# Mutating a nanobody against a GreA/GreB family elongation factor

The target was a GreA/GreB family elongation factor from Paraburkholderia.

Target sequence: MKKKKICYLTELEVARLTKFAAEPALAHQRQPLLDELLEHAAIVDAHEIARNVVTIGSQVVLLDEQTGESMTWTVVYPPQADVAHGRLNVFSPAGHALLGAKRGEHIHFTTPGGVQKAMKVDKILYQPEAANDTAS

Starting nanobody, numbered sequentially: EVQLVESGGGLVQPGGSLRLSCAASGFTFSEYAIAWFRQAPGKEREFVAESINPNFIYYGASVVGRFTMSRDDSKNTVYLQMNSLRAEDTAVYYCAAFPWQDFPTEFQYWGQGTLVTVSS

Backbone model:
């Protein structure tokens, strides 16, 4: 079993993730994902989170180093999800694996069709915390 | 009711080409990842291609470079262009739709399949 790395989350993210994970119809599916994130989480102030950490609202480029293919996603809370416009639900397998990851880190997730992927967090194009609070 | 209907299967010689279609109804197509799978007799179902959205499509290793998937969300239709067909491509090909929102995939949908036979 692989050792989990520290996942940096802001206080606001934890509060909102907890709210969405508690929704009755989805809690059975979401609560285990939240528990996994929190098991190794370091909770920090939004002003103190490093620029190289993927947060909610961050736009990131993922790279498959074996194929050279890349994808660009913005990680969002469930109400803002829109896969066609690149907004990735944080509770999806890819979103869950991506939140709290650092630039340069490899994440692993299963696609909706059941294919396992390993991708590098290649770039963080936008992070709300680094861009100033008024942007988020 | 949600339905996925594959078409375009048939008999083709090695080296030939076929184009499969999958027409969907009863759901918002753009909110789903759409995938092609195939199953040859006596074998496990094999991943062929998946379109997460119109701009991101990836392929199984056995078909990369030979098959091309495309997706037209405005027509609720996906296509699989199969070139350079080989005998080992003989299978029933299935279209499937998977929601992107959350796990689990209890709202996944599958077509009934279309047979592709590649024989010399």
């Amino acid at each position: 079993m692989k050792k989990k790395k520290i996942c940096y989350l802001t206080e606001l993210e934890v509060a909102r993730l907890t709210k969405f994970a508690a929704e009755p119809a989805l809690a059975h599916q979401r609560q285990p994902l939240l528990d996994e994130l929190l098991e190794h989480a370091a909770i920090v102030d939004a002003h103190e989170i490093a620029r190289n950490v993927v947060t909610i609202g961050s736009q990131v480029v993922l790279l498959d180093e074996q194929t050279g293919e890349s994808m660009t996603w913005t990680v969002v809370y469930p109400p803002q999800a829109d896969v066609a416009h690149g907004r990735l639900n944080v509770f999806s397998p890819a979103g869950h694996a991506l939140l709290g990851a650092k630039r340069g880190e490899h994440i692993h997730f299963t696609t909706p069709g059941g294919v396992q992927k390993a991708m590098k967090v290649d770039k963080i194009l936008y992070q709300p915390e680094a861009a100033n609070d008024t942007a988020s | 009711e949600v339905q996925l209907v594959e078409s375009g299967g048939g008999l083709v010689q090695p080296g030939g080409s076929l184009r499969l279609s999958c027409a969907a109804s009863g759901f918002t197509f753009s909110e789903y990842a759409i995938a092609w799978f195939r199953q040859a007799p006596g074998k496990e179902r094999e991943f062929v291609a998946e379109s997460i959205n119109p701009n991101f499509i990836y392929y199984g290793a056995s078909v990369v470079g030979r098959f091309t998937m495309s997706r037209d969300d405005s027509k609720n239709t996906v296509y699989l262009q199969m070139n350079s067909l080989r005998a080992e491509d003989t299978a029933v090909y299935y279209c499937a739709a998977f929601p992107w929102q959350d796990f689990p995939t209890e709202f996944q949908y599958w077509g009934q399949g279309t047979l592709v036979t590649v024989s010399s």

All structures and binding changes here were computational predictions, not measurements.

## Design 1: Ile52→Val + Asp102→Trp

In the starting nanobody, the initial template, Ile52 (CDR2) rested against target Trp73, while Asp102 (CDR3) formed a salt bridge with target Arg30 and a hydrogen bond with Asn89. The double mutant came out behind in the prediction. It could not be placed reliably, leaving the responsible mutation unknown.

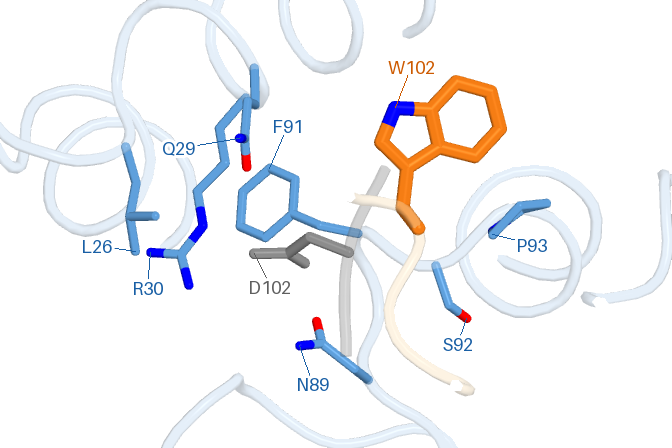
Asp102→Trp near target Arg30 and Asn89, with the old side chain gray, the new one orange and target residues blue. The close-ups each come from a single predicted structure, whose polar contacts are dashed; the text goes by what most predictions agree on, which may be fewer bonds.

## Design 2: Ser30→Asn + Ile52→Val

Binder Ser30 (CDR1) only grazed target Ala84, and Ile52 lay against Trp73. This pair underperformed in silico, with no dependable binding geometry. Valine, shared with design 1, may have been too short to fill the space.

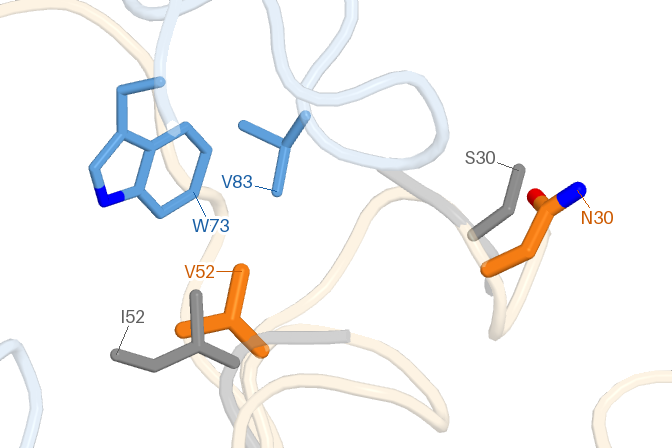
Ile52→Val and Ser30→Asn with target Trp73 and Val83.

## Design 3: Tyr58→Arg + Pro99→Ile

Tyr58 (CDR2) hydrogen-bonded to target Thr111 and packed against it and Val115; Pro99 (CDR3) brushed target Pro112. The design was predicted to bind more weakly. Its placement was uncertain, and either the added charge or the lost proline rigidity could have mattered.

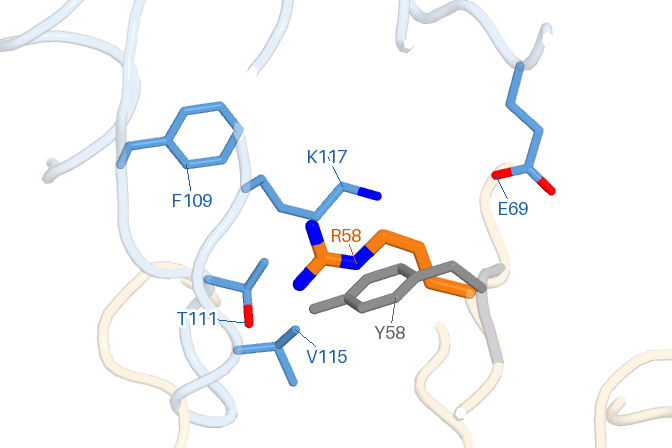
Tyr58→Arg overlaid on the earlier pose, near target Thr111, Val115 and Lys117.

## Design 4: Ile52→Asp + Trp100→Tyr

Ile52 touched target Trp73, and Trp100 (CDR3) nestled among Trp73, Val83, Leu88 and Pro112. The combination was computed to be unfavorable. No trustworthy arrangement emerged, but both a charge and a smaller ring plausibly suited this hydrophobic patch poorly.

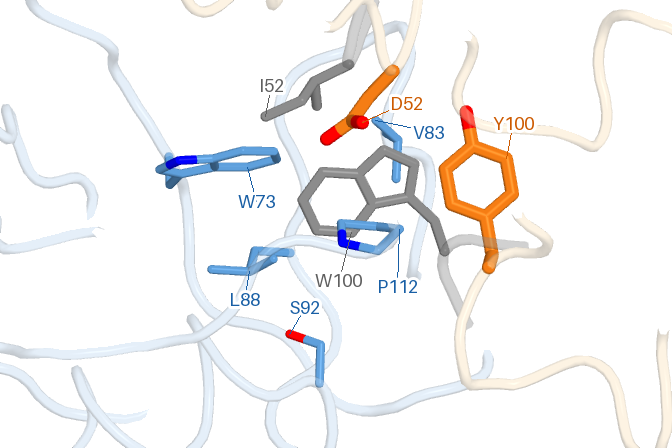
Trp100→Tyr and Ile52→Asp with target Trp73, Val83, Leu88 and Pro112.

## Design 5: Tyr58→Arg

Here Tyr58, the partner of target Thr111 and Val115, was changed alone. The mutation was expected to reduce affinity. The complex was again poorly defined, so arginine sufficed for a setback, perhaps because it put positive charge beside nonpolar Val115 and near target Lys117.

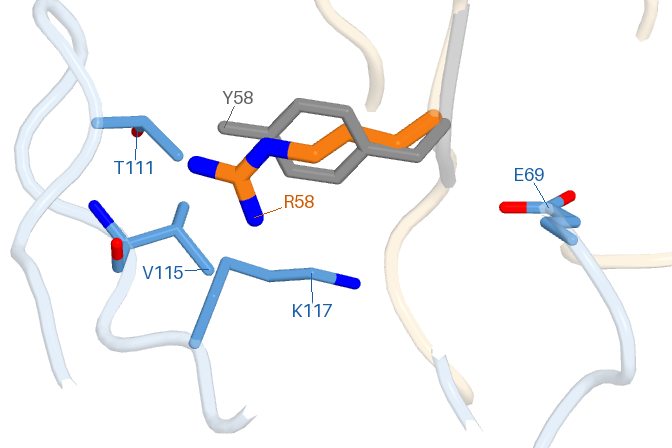
Tyr58→Arg superimposed on the earlier pose, beside target Thr111, Val115 and Lys117.

## Design 6: Phe56→Arg + Asp102→Trp

Phe56 (CDR2) leaned on target Met71, and Asp102 paired with target Arg30 and Asn89. In the prediction, the template stayed ahead. The variant found no convincing position; lost hydrophobic packing or the bulk of tryptophan might have been responsible.

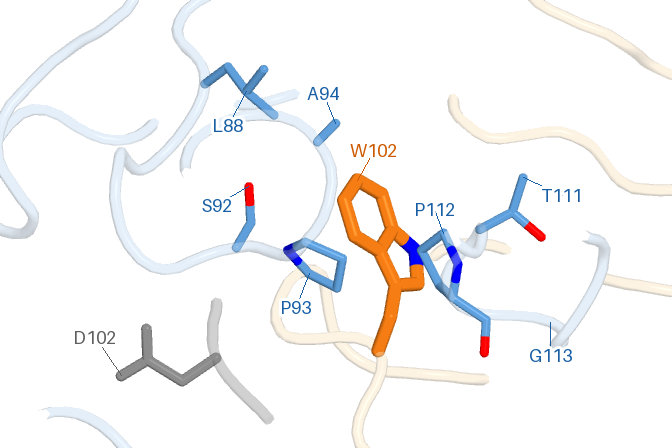
Asp102→Trp laid onto the earlier pose, with target Leu88, Ser92, Pro93 and Pro112.

## Design 7: Ala33→Asn

The methyl group of Ala33 (CDR1) sat against target Pro112. Asparagine underperformed in silico. With no reliable structure the cause remained uncertain, though a larger, polar group may have crowded the proline ring.

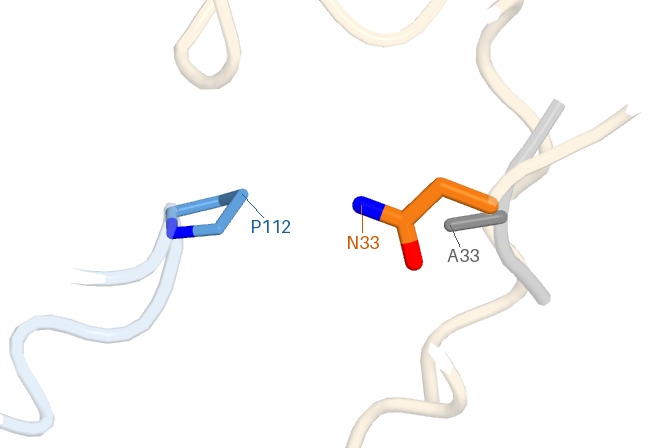
Ala33→Asn beside target Pro112.

## Design 8: Ser30→Arg + Phe98→Leu

Ser30 lightly touched target Ala84, while Phe98 (CDR3) covered Pro112 and Gly113. Predicted binding was essentially unchanged, and the template was retained. The binder's new Arg30 formed a salt bridge with target Asp82, but Leu98 reached only Pro112, which Ala33 no longer touched. With some added packing from binder Phe47, Ile52 and Phe56, gains and losses may have canceled.

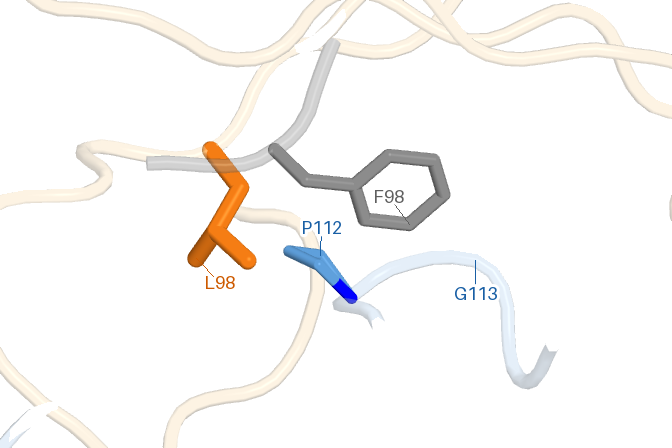
Phe98→Leu next to target Pro112 and Gly113.

## Design 9: Phe56→Trp + Asp102→Tyr

Phe56 contacted target Met71, and Asp102 held target Arg30 and Asn89. The pair came out level in the prediction and was not kept. The nanobody shifted: Trp56 spread over Met71, Trp73, Phe109 and Met119, Tyr102 met Leu26, and binder Glu106 hydrogen-bonded to Gln29. These contacts possibly offset the lost salt bridge.

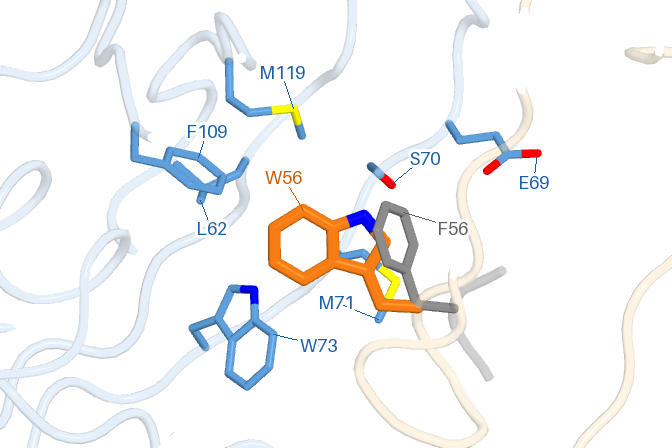
Phe56→Trp among target Met71, Trp73, Phe109 and Met119.

## Design 10: Gln101→Glu

Gln101 (CDR3) skimmed target Asn89 and Ser92. The mutation was computed to be neutral and was set aside. Glutamate only grazed Asn89, apparently finding no partner for its charge.

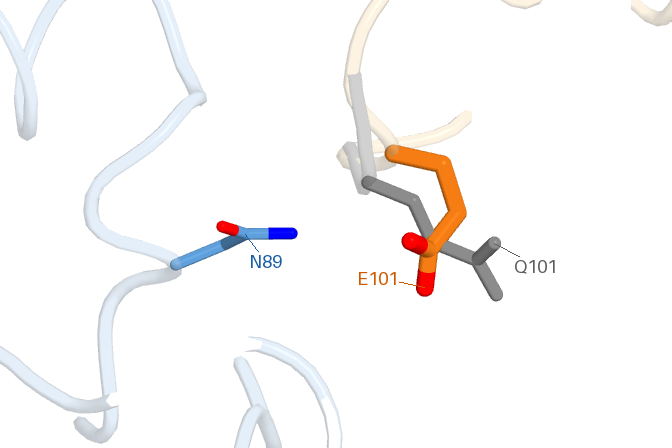
Gln101→Glu near target Asn89.

## Design 11: Tyr58→Leu

Tyr58 supplied a hydrogen bond to target Thr111 and packing against Thr111 and Val115. With leucine, the nanobody was predicted to bind more tightly, and it became the template. Leu58 lay against Val115 and Lys117, while binder Ile52 gained contact with Thr111. The hydroxyl was evidently dispensable, and a compact nonpolar group probably fitted valine and the lysine's hydrocarbon stem better.

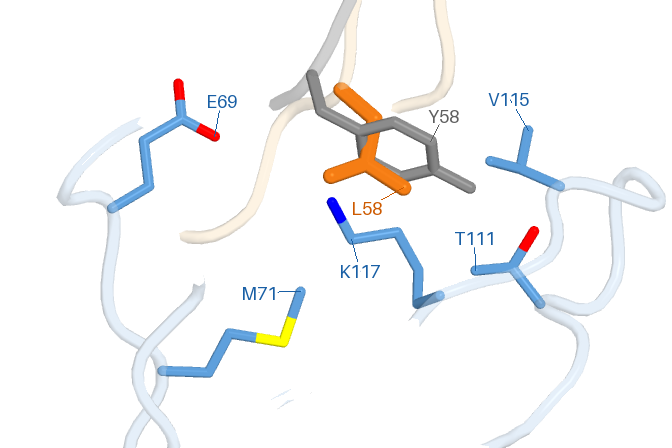
Tyr58→Leu with target Thr111, Val115 and Lys117.

## Design 12: Asp102→Asn + Phe103→Met

In the Leu58 template, Asp102 bridged to target Arg30, and Phe103 (CDR3) touched target Leu33 and Pro93. No appreciable affinity change was predicted, so the template stood. Both new residues made only glancing contacts, including with Leu26, suggesting that the original interactions were not essential.

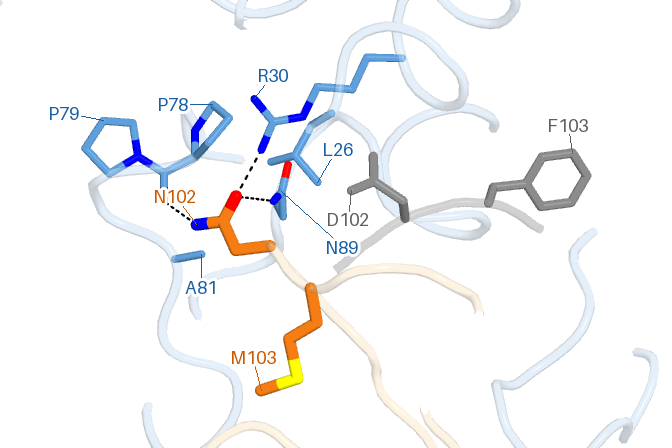
Asp102→Asn and Phe103→Met near target Leu26, Arg30 and Asn89, with the old binder overlaid on the new pose.

## Design 13: Glu50→Asp

Glu50 (CDR2) hydrogen-bonded to target Thr111 and the Gly113 backbone. Shortening it was expected to reduce affinity sharply. No credible complex was obtained. Since aspartate kept the charge, the likely problem was reach: its carboxylate sat one methylene closer to the backbone.

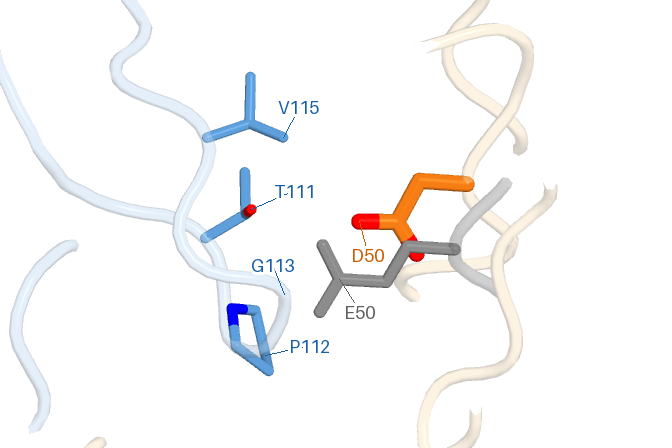
Glu50→Asp beside target Thr111 and Gly113.

## Design 14: Asn53→Glu

Asn53 (CDR2) touched target Val83 and hydrogen-bonded to its backbone. The variant matched the template in silico and was not adopted. Glu53 hydrogen-bonded to Trp73 instead, and binder Ile52 lost that ring, in what looked like an even trade.

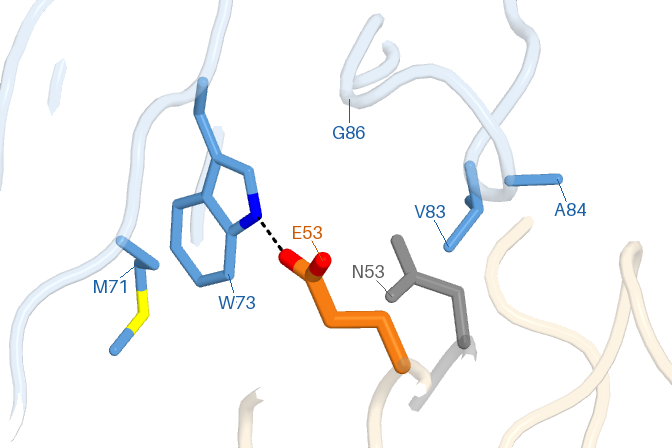
Asn53→Glu with target Trp73 and Val83.

## Design 15: Trp100→Met

Trp100 occupied the patch formed by target Trp73, Val83, Leu88 and Pro112. Methionine came out behind in the prediction. It retained Val83 and Pro112 but missed Trp73 and Leu88, and binder Phe103 lost Leu33. A slender chain apparently could not replace the broad indole ring.

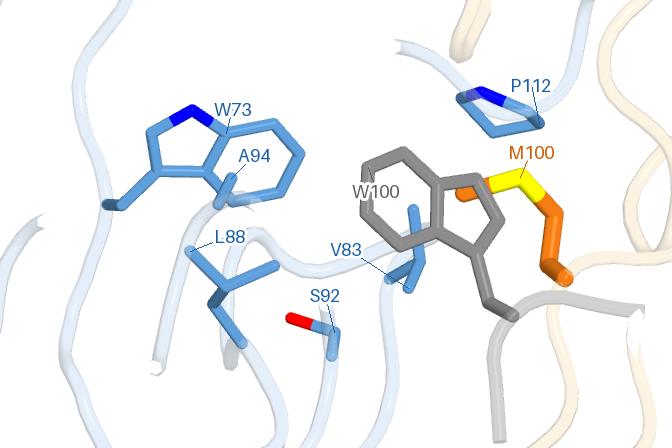
Trp100→Met among target Trp73, Val83, Leu88 and Pro112.

## Design 16: Asn53→Thr + Phe103→Tyr

Asn53 engaged target Val83, and Phe103 rested on Leu33 and Pro93. Together the mutations outperformed the template in silico and were carried forward alongside Leu58. Thr53 took over contact with Trp73 from Ile52, and binder Phe56 gained Met119, while Tyr103 had no consistent partner. These contacts did not clearly explain the gain, and neither mutation was tested alone.

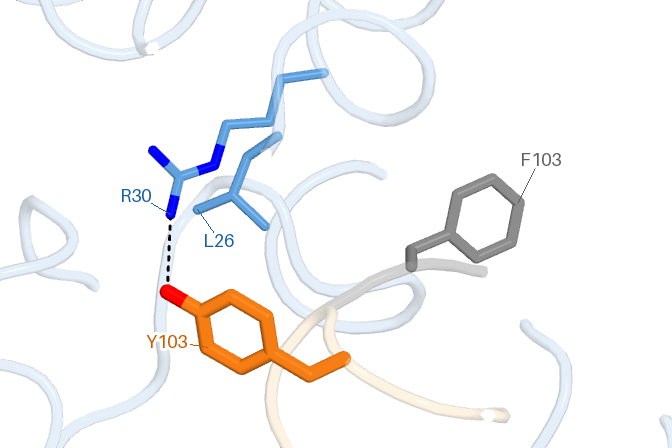
Phe103→Tyr near target Leu26 and Arg30, with the old binder overlaid on the new pose.

## Design 17: Ser30→Asn + Ile52→Leu

Ser30 brushed target Val83 and Ala84, and Ile52 now sat against Thr111. The pair was expected to enhance affinity greatly and was kept. Asn30 settled against Ala84, Leu52 spanned Met71 and Thr111, and binder Gln101 gained packing with Ala81 and Val83 and a hydrogen bond to Asn89. Leucine's different branching may have improved the fit, but the credit could not be divided; Asn30 had also appeared in design 2, paired with valine on the original template.

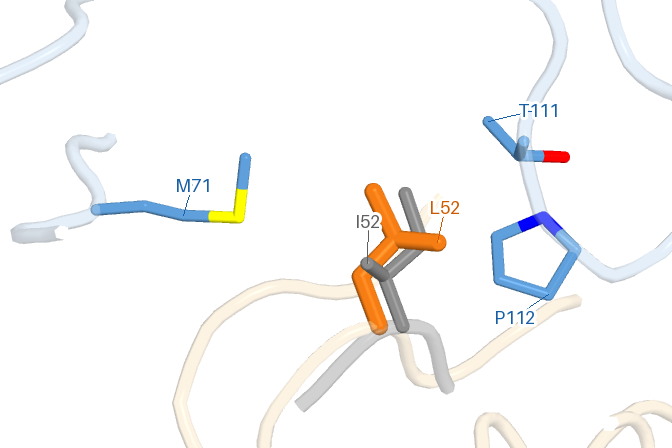
Ile52→Leu with target Met71, Thr111 and Pro112.

## The resulting complex

Design 17 was the best overall, carrying Ser30→Asn + Ile52→Leu + Asn53→Thr + Tyr58→Leu + Phe103→Tyr. It was predicted to bind far more tightly than the start, with a well-defined interface in which Thr53 touched target Met71 and Tyr103 hydrogen-bonded to the Pro78 backbone.

Final sequence: EVQLVESGGGLVQPGGSLRLSCAASGFTFNEYAIAWFRQAPGKEREFVAESLTPNFILYGASVVGRFTMSRDDSKNTVYLQMNSLRAEDTAVYYCAAFPWQDYPTEFQYWGQGTLVTVSS

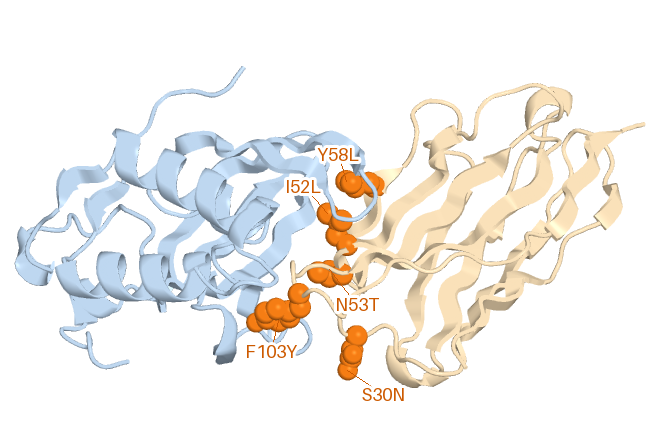
The final complex, with the target pale blue, the binder pale orange and the mutated side chains as orange spheres.

## What the predictions favored

The predictions favored a hydrophobic core with a precisely placed polar anchor. That meant full-length Glu50 reaching target Thr111 and Gly113, broad Trp100 on the Trp73–Val83–Leu88–Pro112 patch, and small Ala33 against Pro112. Along the target's strands, they favored nonpolar CDR2 residues: Leu58 on Val115 and Lys117, an aromatic at 56 on Met71, and Leu52 (with Asn30) between Met71 and Thr111.

Binder positions 30, 53 and 101–103 appeared more tolerant, and new salt bridges or hydrogen bonds there did not guarantee gains. The clearest things to avoid were Asp50, Met100, Asn33 and Arg58. Val52, Asp52, Arg56, Ile99, Tyr100 and Trp102 were also suspect, though they were seen only in unfavorable pairs.